A binder for this site on the tail fiber assembly protein faced a mixed chemical problem. Along a helix and the loop after it, nonpolar alanine, proline and leucine side chains lay next to acidic ones. Covering nonpolar surface is generally favorable, but taking water away from a carboxylate costs energy unless a polar partner replaces it.

The target sequence was: MKDEAAEKAAQLRQAEETKSRLLQMASEKIAPLQDAVDLGLATDDEKAQLDEWKKYRVLVNRVDTLNPDWPEKPS

The starting design, an 84-residue minibinder, was: SNESPAERFQRRRRELEVEKAGDIRDILKEAVKRAKGYGPPNLEDIWALRNEVVNALARGEGRAAIDELAYRVIRERLERAANQ

Predicted structure:
């Protein structure tokens, strides 16, 4: 019983850490792409990459850390 | 806490990217506008410019100094590319 609760708490903490790490990674990918769009310098491919990373960030943000199902990263 | 100075600097950068998002956008936009005659920056140039601006914010530099730094950074990169 005590070991079971500790395992669940560790799994939740691990999932929360994963979620935080993936959100930070997505934000780092988005920032320069958004800058390029805002400056009118983005290529069509860069605009598409931006959309994919924004969708990914939304999906990661919605992951339930009690039942994690991580979305696939954009290519 | 037990956060190292380098880890504290990186956390501050992340906080500023959220807190100062509008200011960062305006700084980049003005710097690129001032450097217009040197040619268009590519994505690597924009990324490098952003990093220097966020680093300067994290160092606590004032807005006027950051505006001049940003212009110098992007101008120097574009000049270097033109000499390739």

All structures and effects described here came from computational prediction, not measurement, and real binding may differ.

In the starting model, the binder's first helix set R14, R25, L28 and K29 against target Q24, D38, D35 and L39, respectively. Binder P41, in the following loop, met target L41, and the second helix contributed L43, I46, W47 and R50. Each mutant was made from the best design so far, called the parent, and compared with it.

The first mutant, I46R in the binder's second helix, was predicted to diminish binding. The parent's isoleucine lay against target D35, A36 and L39, whereas the arginine mutant could not be placed on the target with confidence. A nearby aspartate might seem to invite a positive charge, but the alanine and leucine made this a largely nonpolar spot, probably ill suited to a long, charged side chain.

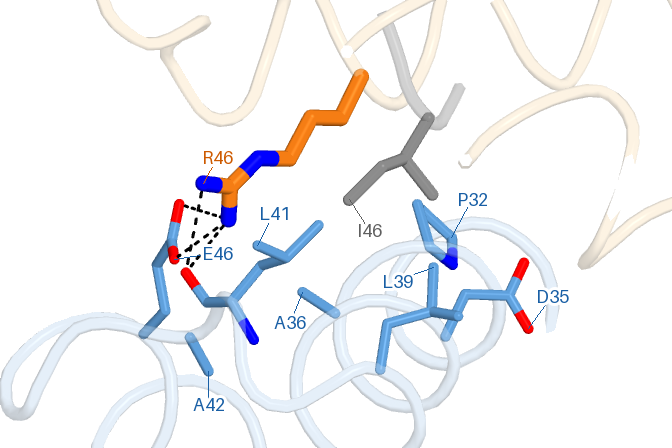
Binder I46R near target D35, A36 and L39, with the old side chain in gray, the new one in orange and target residues in blue. Only one of the repeated predictions is pictured each time, with dashes for its possible hydrogen bonds; the text goes by what most predictions agree on, which may be fewer bonds.

R50L, a turn farther along the same helix, was expected to hurt. Binder R50 had touched target A31 and formed a salt bridge with target D35, and with leucine there was no reliable bound arrangement. Leucine can cover nonpolar surface but cannot pair with a carboxylate, so the missing salt bridge was a likely cause.

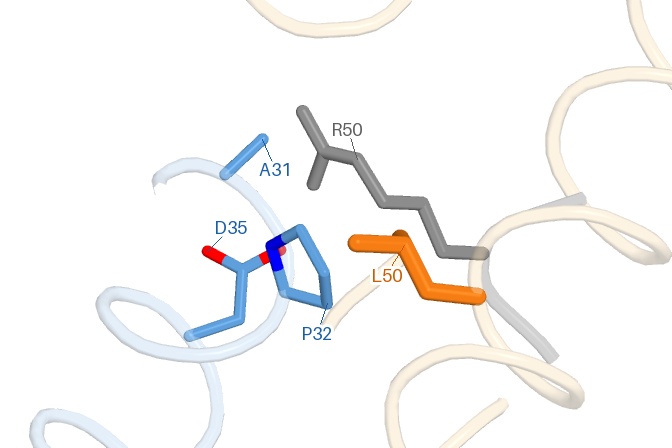
Binder R50L beside target A31, P32 and D35.

With W47F, predicted affinity was about the same, and the parent was kept. Both the tryptophan and the phenylalanine reached from the binder's second helix to target P32. This suggested that neither the extra size of the indole nor its hydrogen-bond donor added much.

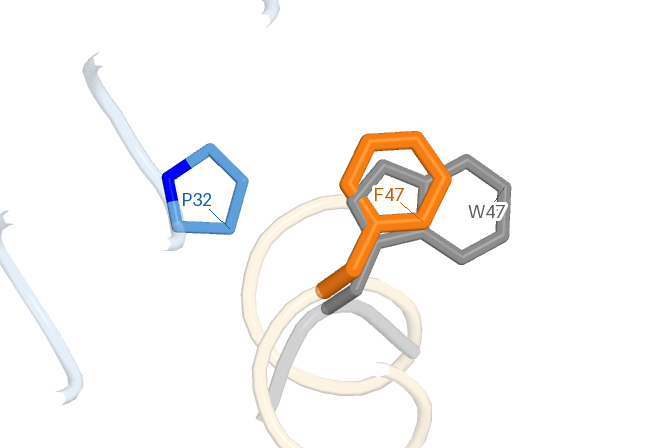
Binder W47F next to target P32.

Predicted affinity was lower for I46V. Valine keeps the branched, nonpolar character of isoleucine but is one carbon smaller, and the contacts with target D35, A36 and L39 gave way to an uncertain placement. This parent may have had too little grip elsewhere to absorb even a small loss of packing.

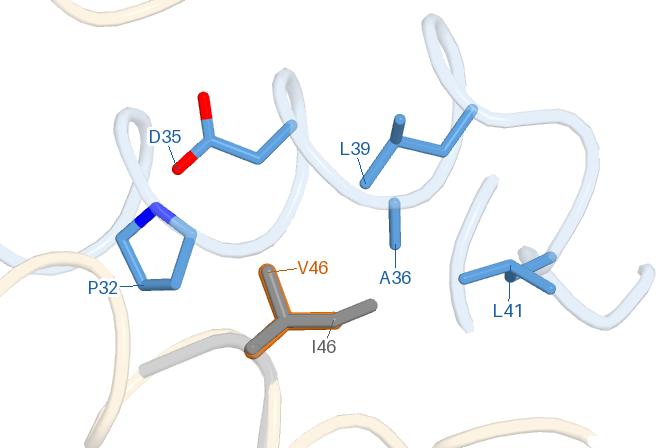
Binder I46V among target D35, A36, L39 and L41.

L43K, near the start of the binder's second helix, was predicted to diminish binding. The leucine had rested on target P32, L33 and E46, and the mutant yielded no trustworthy complex. Lysine could in principle pair with the glutamate, but the result suggested that covering the proline and leucine mattered more.

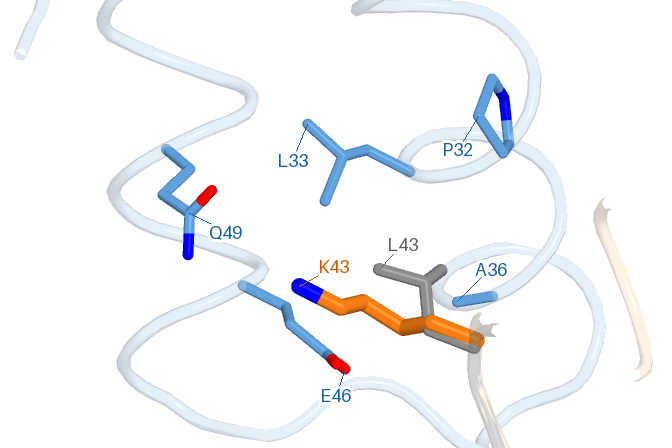
Binder L43K, laid onto the parent's pose, with target P32, L33, A36 and E46.

The I46Y change was expected to hurt. Where isoleucine had fitted against target D35, A36 and L39, tyrosine left the binding geometry unresolved. Its ring is large, flat and tipped with a hydroxyl. Taken with the arginine and valine mutants, this implied that in this parent the position was sensitive to shape and size as well as polarity.

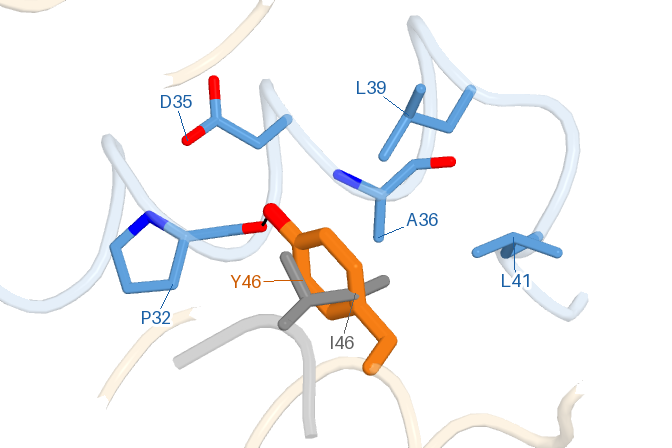
Binder I46Y with target P32, D35, A36 and L39.

In the binder's loop, P41E gave a lower predicted affinity. The proline had leaned on target L41, and no dependable placement emerged with glutamate. The change put a carboxylate beside a leucine on an already acidic surface and also freed a backbone that proline had restrained. Either could have contributed.

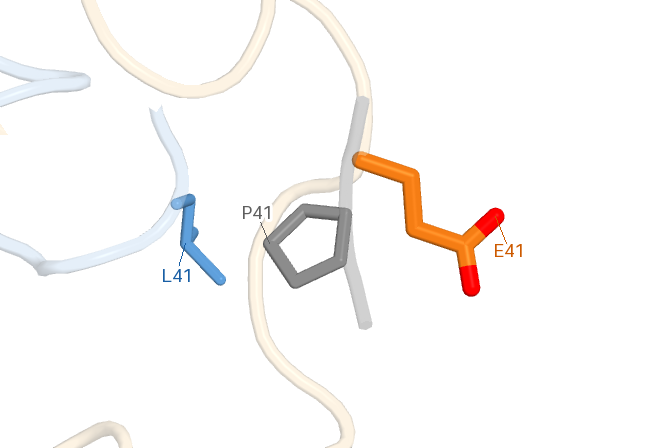
Binder P41E beside target L41.

L43F was predicted to diminish binding. The binder's leucine had contacted target P32, L33 and E46, but the phenylalanine mutant had no well-defined position on the target. Since both side chains are hydrophobic, the difficulty was plausibly the bulk and rigidity of the aromatic ring.

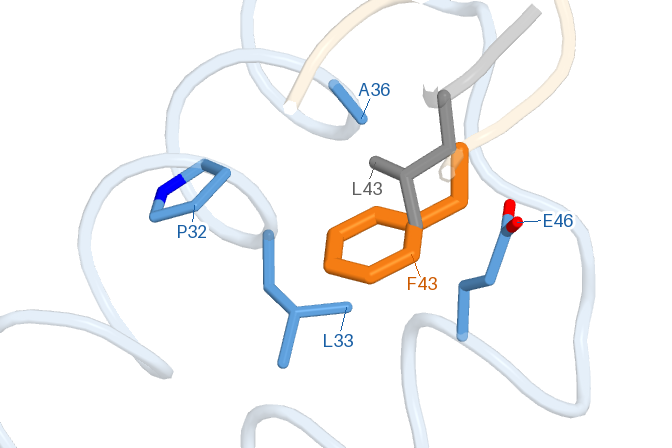
Binder L43F near target P32, L33, A36 and E46.

Arginine at the same position, L43R, was expected to hurt. Once again the leucine's packing against target P32, L33 and E46 was replaced by a complex too uncertain to interpret. Neither positive residue had profited from the neighboring glutamate, and the aromatic one had also lost ground, which pointed to a preference for a medium-sized aliphatic side chain.

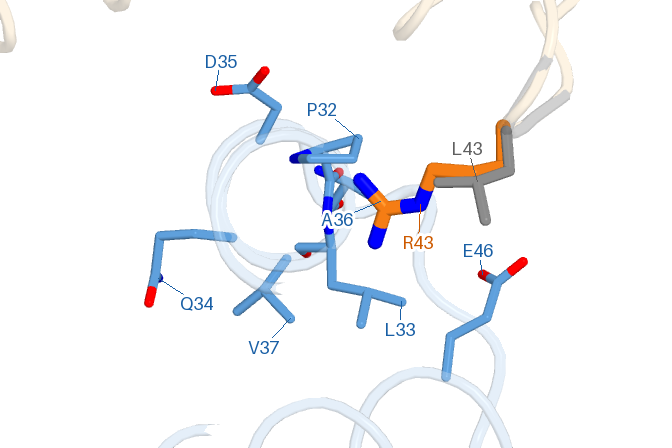
Binder L43R, superimposed on the parent's pose, with target P32, L33, A36 and E46.

P40R, in the binder's loop, was predicted to boost binding greatly. The proline had only grazed target L41. Arginine packed against that leucine and formed a hydrogen bond to the backbone of target G40. Its two-part chemistry seemed to suit this target loop, since a hydrocarbon stem can lie along a leucine while a guanidinium tip donates to an exposed carbonyl. This mutant became the parent.

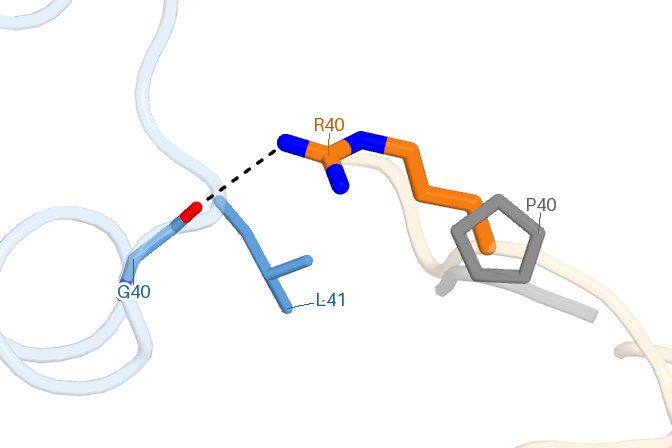
Binder P40R with target G40 and L41.

When I46V was made in the new parent, predicted affinity was essentially unchanged. Here the isoleucine touched target D35, A36, L39 and L41, while valine kept only D35 and L39. The same change had been unfavorable earlier, so the added hold from binder R40 may have made the smaller side chain tolerable. The effect of a substitution can depend on the rest of the interface. With no gain from valine, I46 stayed.

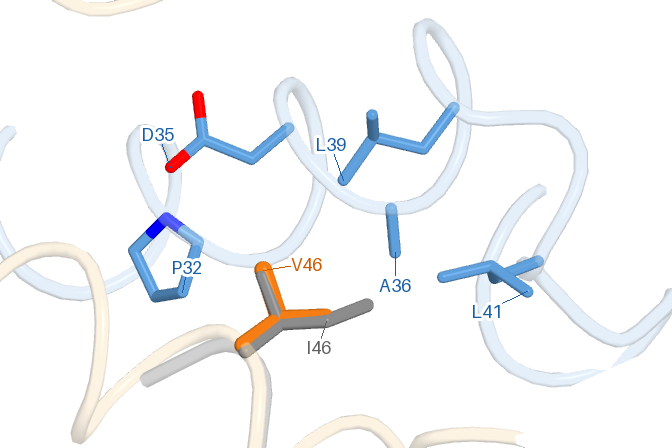
Binder I46V with target D35, A36, L39 and L41.

Predicted affinity was far lower for R50Q. The arginine had packed against target A31 and D35 and paired with the latter's charge, and the glutamine mutant could not be positioned reliably. Glutamine can donate hydrogen bonds but is shorter and neutral, so polarity alone appeared to be a poor substitute.

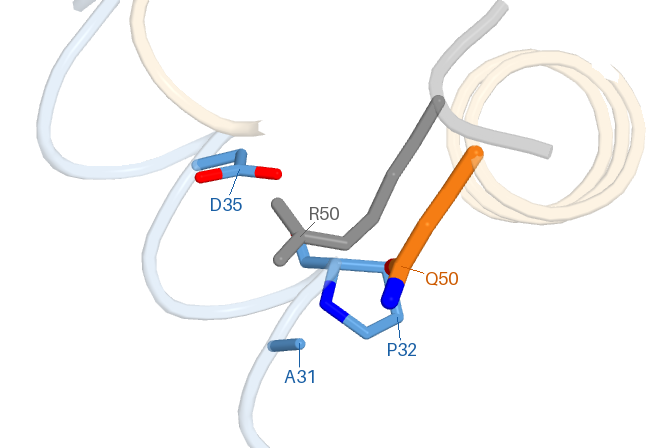
Binder R50Q near target A31, P32 and D35.

The loop change P41V was expected to hurt badly. Proline's contact with target L41 gave way to an ill-defined complex, even though valine is nonpolar and similar in size. Because glutamate and valine had both fared poorly, charge could not be the whole explanation. More likely, the proline ring helped hold the binder's loop in a shape that met the target.

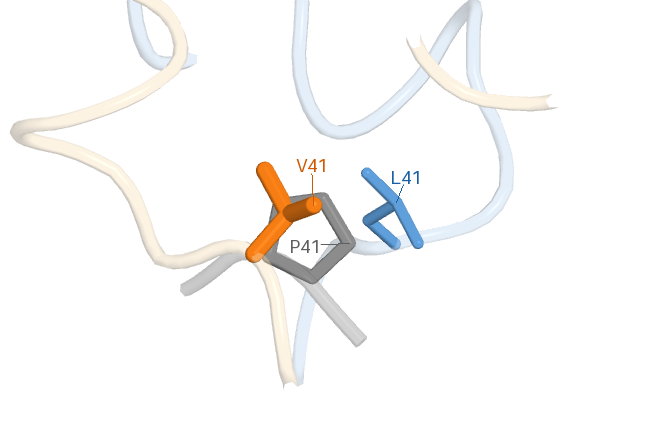
Binder P41V next to target L41.

R40A was predicted to diminish binding. Alanine made no consistent contact with the target, giving up both the hydrogen bond to target G40 and the packing on target L41. The benefit of P40R therefore seemed to depend on the arginine side chain, beyond any effect of removing a proline. The parent kept R40.

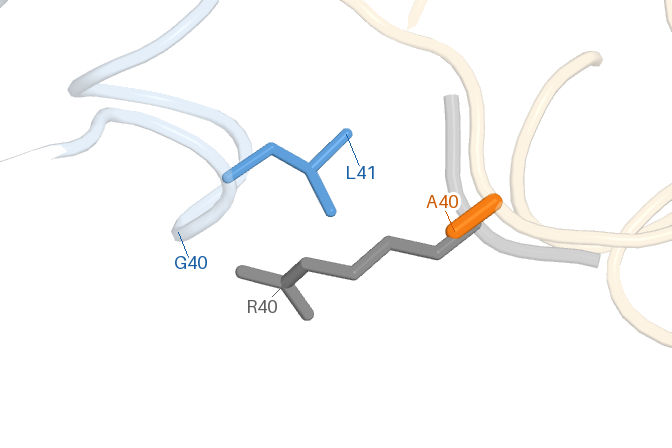
Binder R40A beside target G40 and L41.

W47A, in the second helix, was expected to help. Alanine still touched target P32, as tryptophan had, so the contacts did not explain the gain. One reading, consistent with the neutral result for phenylalanine, was that an aromatic ring was unnecessary here and a methyl group let the helix settle more easily. The new parent carried both P40R and W47A.

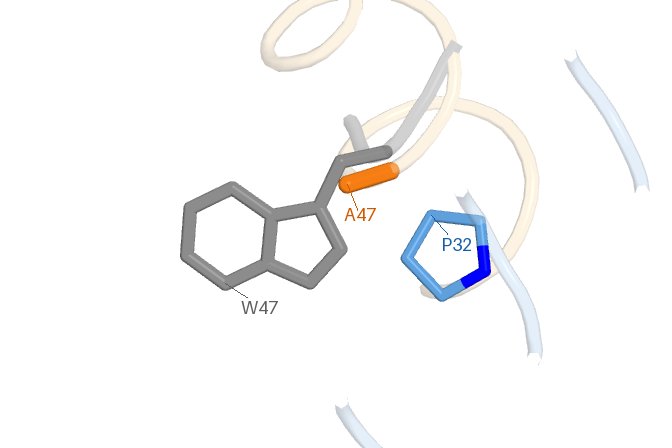
Binder W47A with target P32.

R50K was predicted to diminish binding sharply. Lysine preserved the salt bridge to target D35 and packed against that residue, but lost arginine's contact with target A31. Elsewhere, binder L28 shifted from target D35 to L39, binder R14 left target Q24, and binder L43 left target P32. A positive charge was evidently not enough. With leucine, glutamine and lysine all unfavorable, arginine's reach and broad guanidinium group may have been what seated the binder.

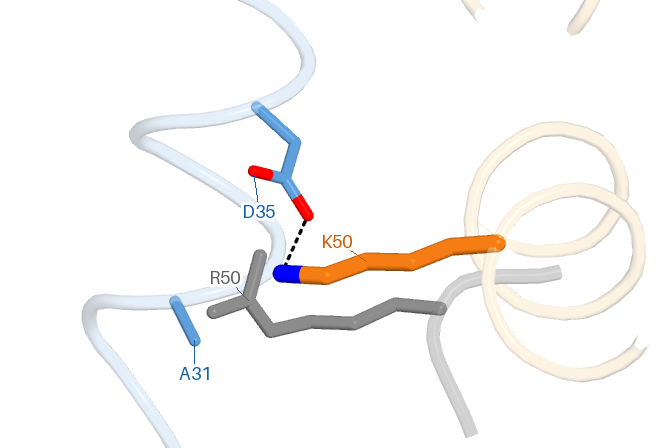
Binder R50K near target A31 and D35.

Predicted affinity was higher with E17Q, in the binder's first helix. The glutamate had made no lasting contact with the target, and glutamine merely brushed target A31, too little to account for the result. Removing a negative charge may have eased repulsion from the acidic site, an effect that needs no direct contact. E17Q joined P40R and W47A in the parent.

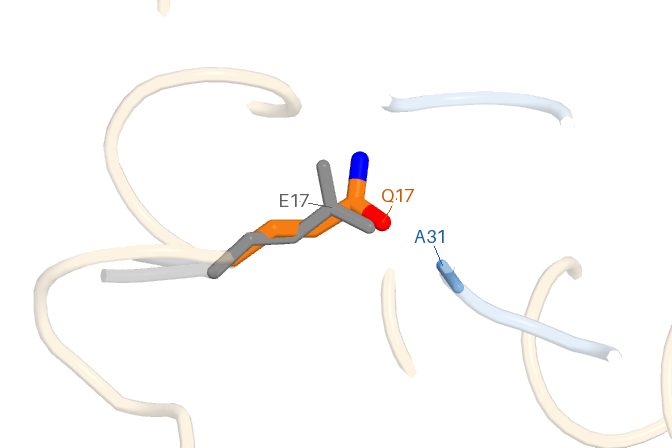
Binder E17Q beside target A31.

L28M, also in the first helix, was expected to hurt. Methionine kept the leucine's contact with target D35 and reached target L39 as well. However, binder V32 moved from target L39 to L41, binder R14 lost target Q24, and the salt bridge between binder R25 and target D38 disappeared. The longer side chain apparently gained local packing at the expense of its neighbors, and L28 was retained.

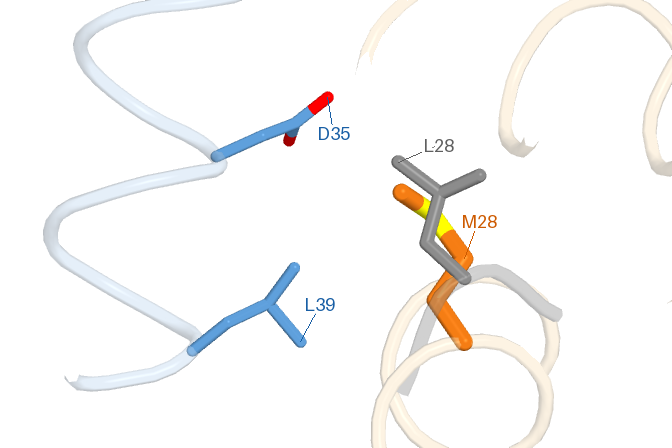
Binder L28M with target D35 and L39.

The best design overall combined E17Q, P40R and W47A. Its predicted affinity was far higher than that of the starting design, and its interface was modelled with confidence.

Its sequence was: SNESPAERFQRRRRELQVEKAGDIRDILKEAVKRAKGYGRPNLEDIAALRNEVVNALARGEGRAAIDELAYRVIRERLERAANQ

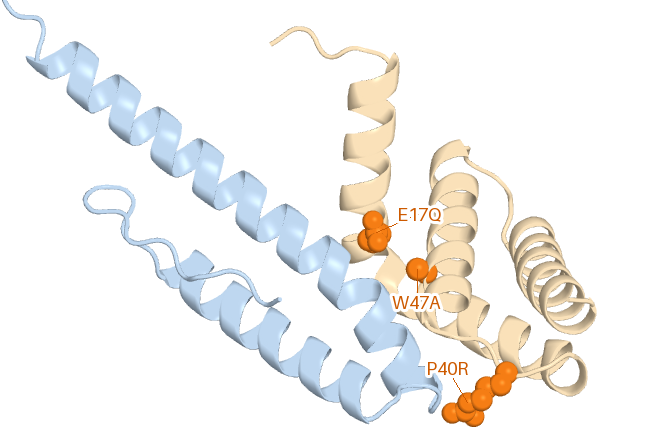
The whole final complex, with the target in pale blue, the binder in pale orange and the side chains that differ from the start as orange spheres.

The predictions favored a binder that covered the target's nonpolar patch with closely fitting aliphatic side chains. Binder L43 lay on target P32, L33 and E46, and binder I46 on target D35, A36, L39 and L41. Positive or aromatic replacements were disfavored at both positions, and valine at 46 was tolerated only in the parent carrying R40. At binder position 47, alanine was enough to meet target P32 and was preferred to tryptophan. In the binder's loop, the predictions favored proline at 41 and arginine at 40, both against target L41, although the arginine's hydrogen bond to target G40 was not seen in the final model.

Around that patch, the favored design paired the target's aspartates with arginines: binder R50 with D35, where even lysine was a poor replacement, and binder R25 with D38. The first helix completed the interface, with R14 on target Q24, L28 on target D35, and K29 and V32 on target L39, though of these only L28 was varied. Neutral glutamine was preferred to glutamate at binder position 17. The changes to avoid, by these predictions, were adding charge or bulk at binder positions 43 and 46, replacing binder P41 or R50, trimming R40, and gaining a local contact at the cost of others across the interface.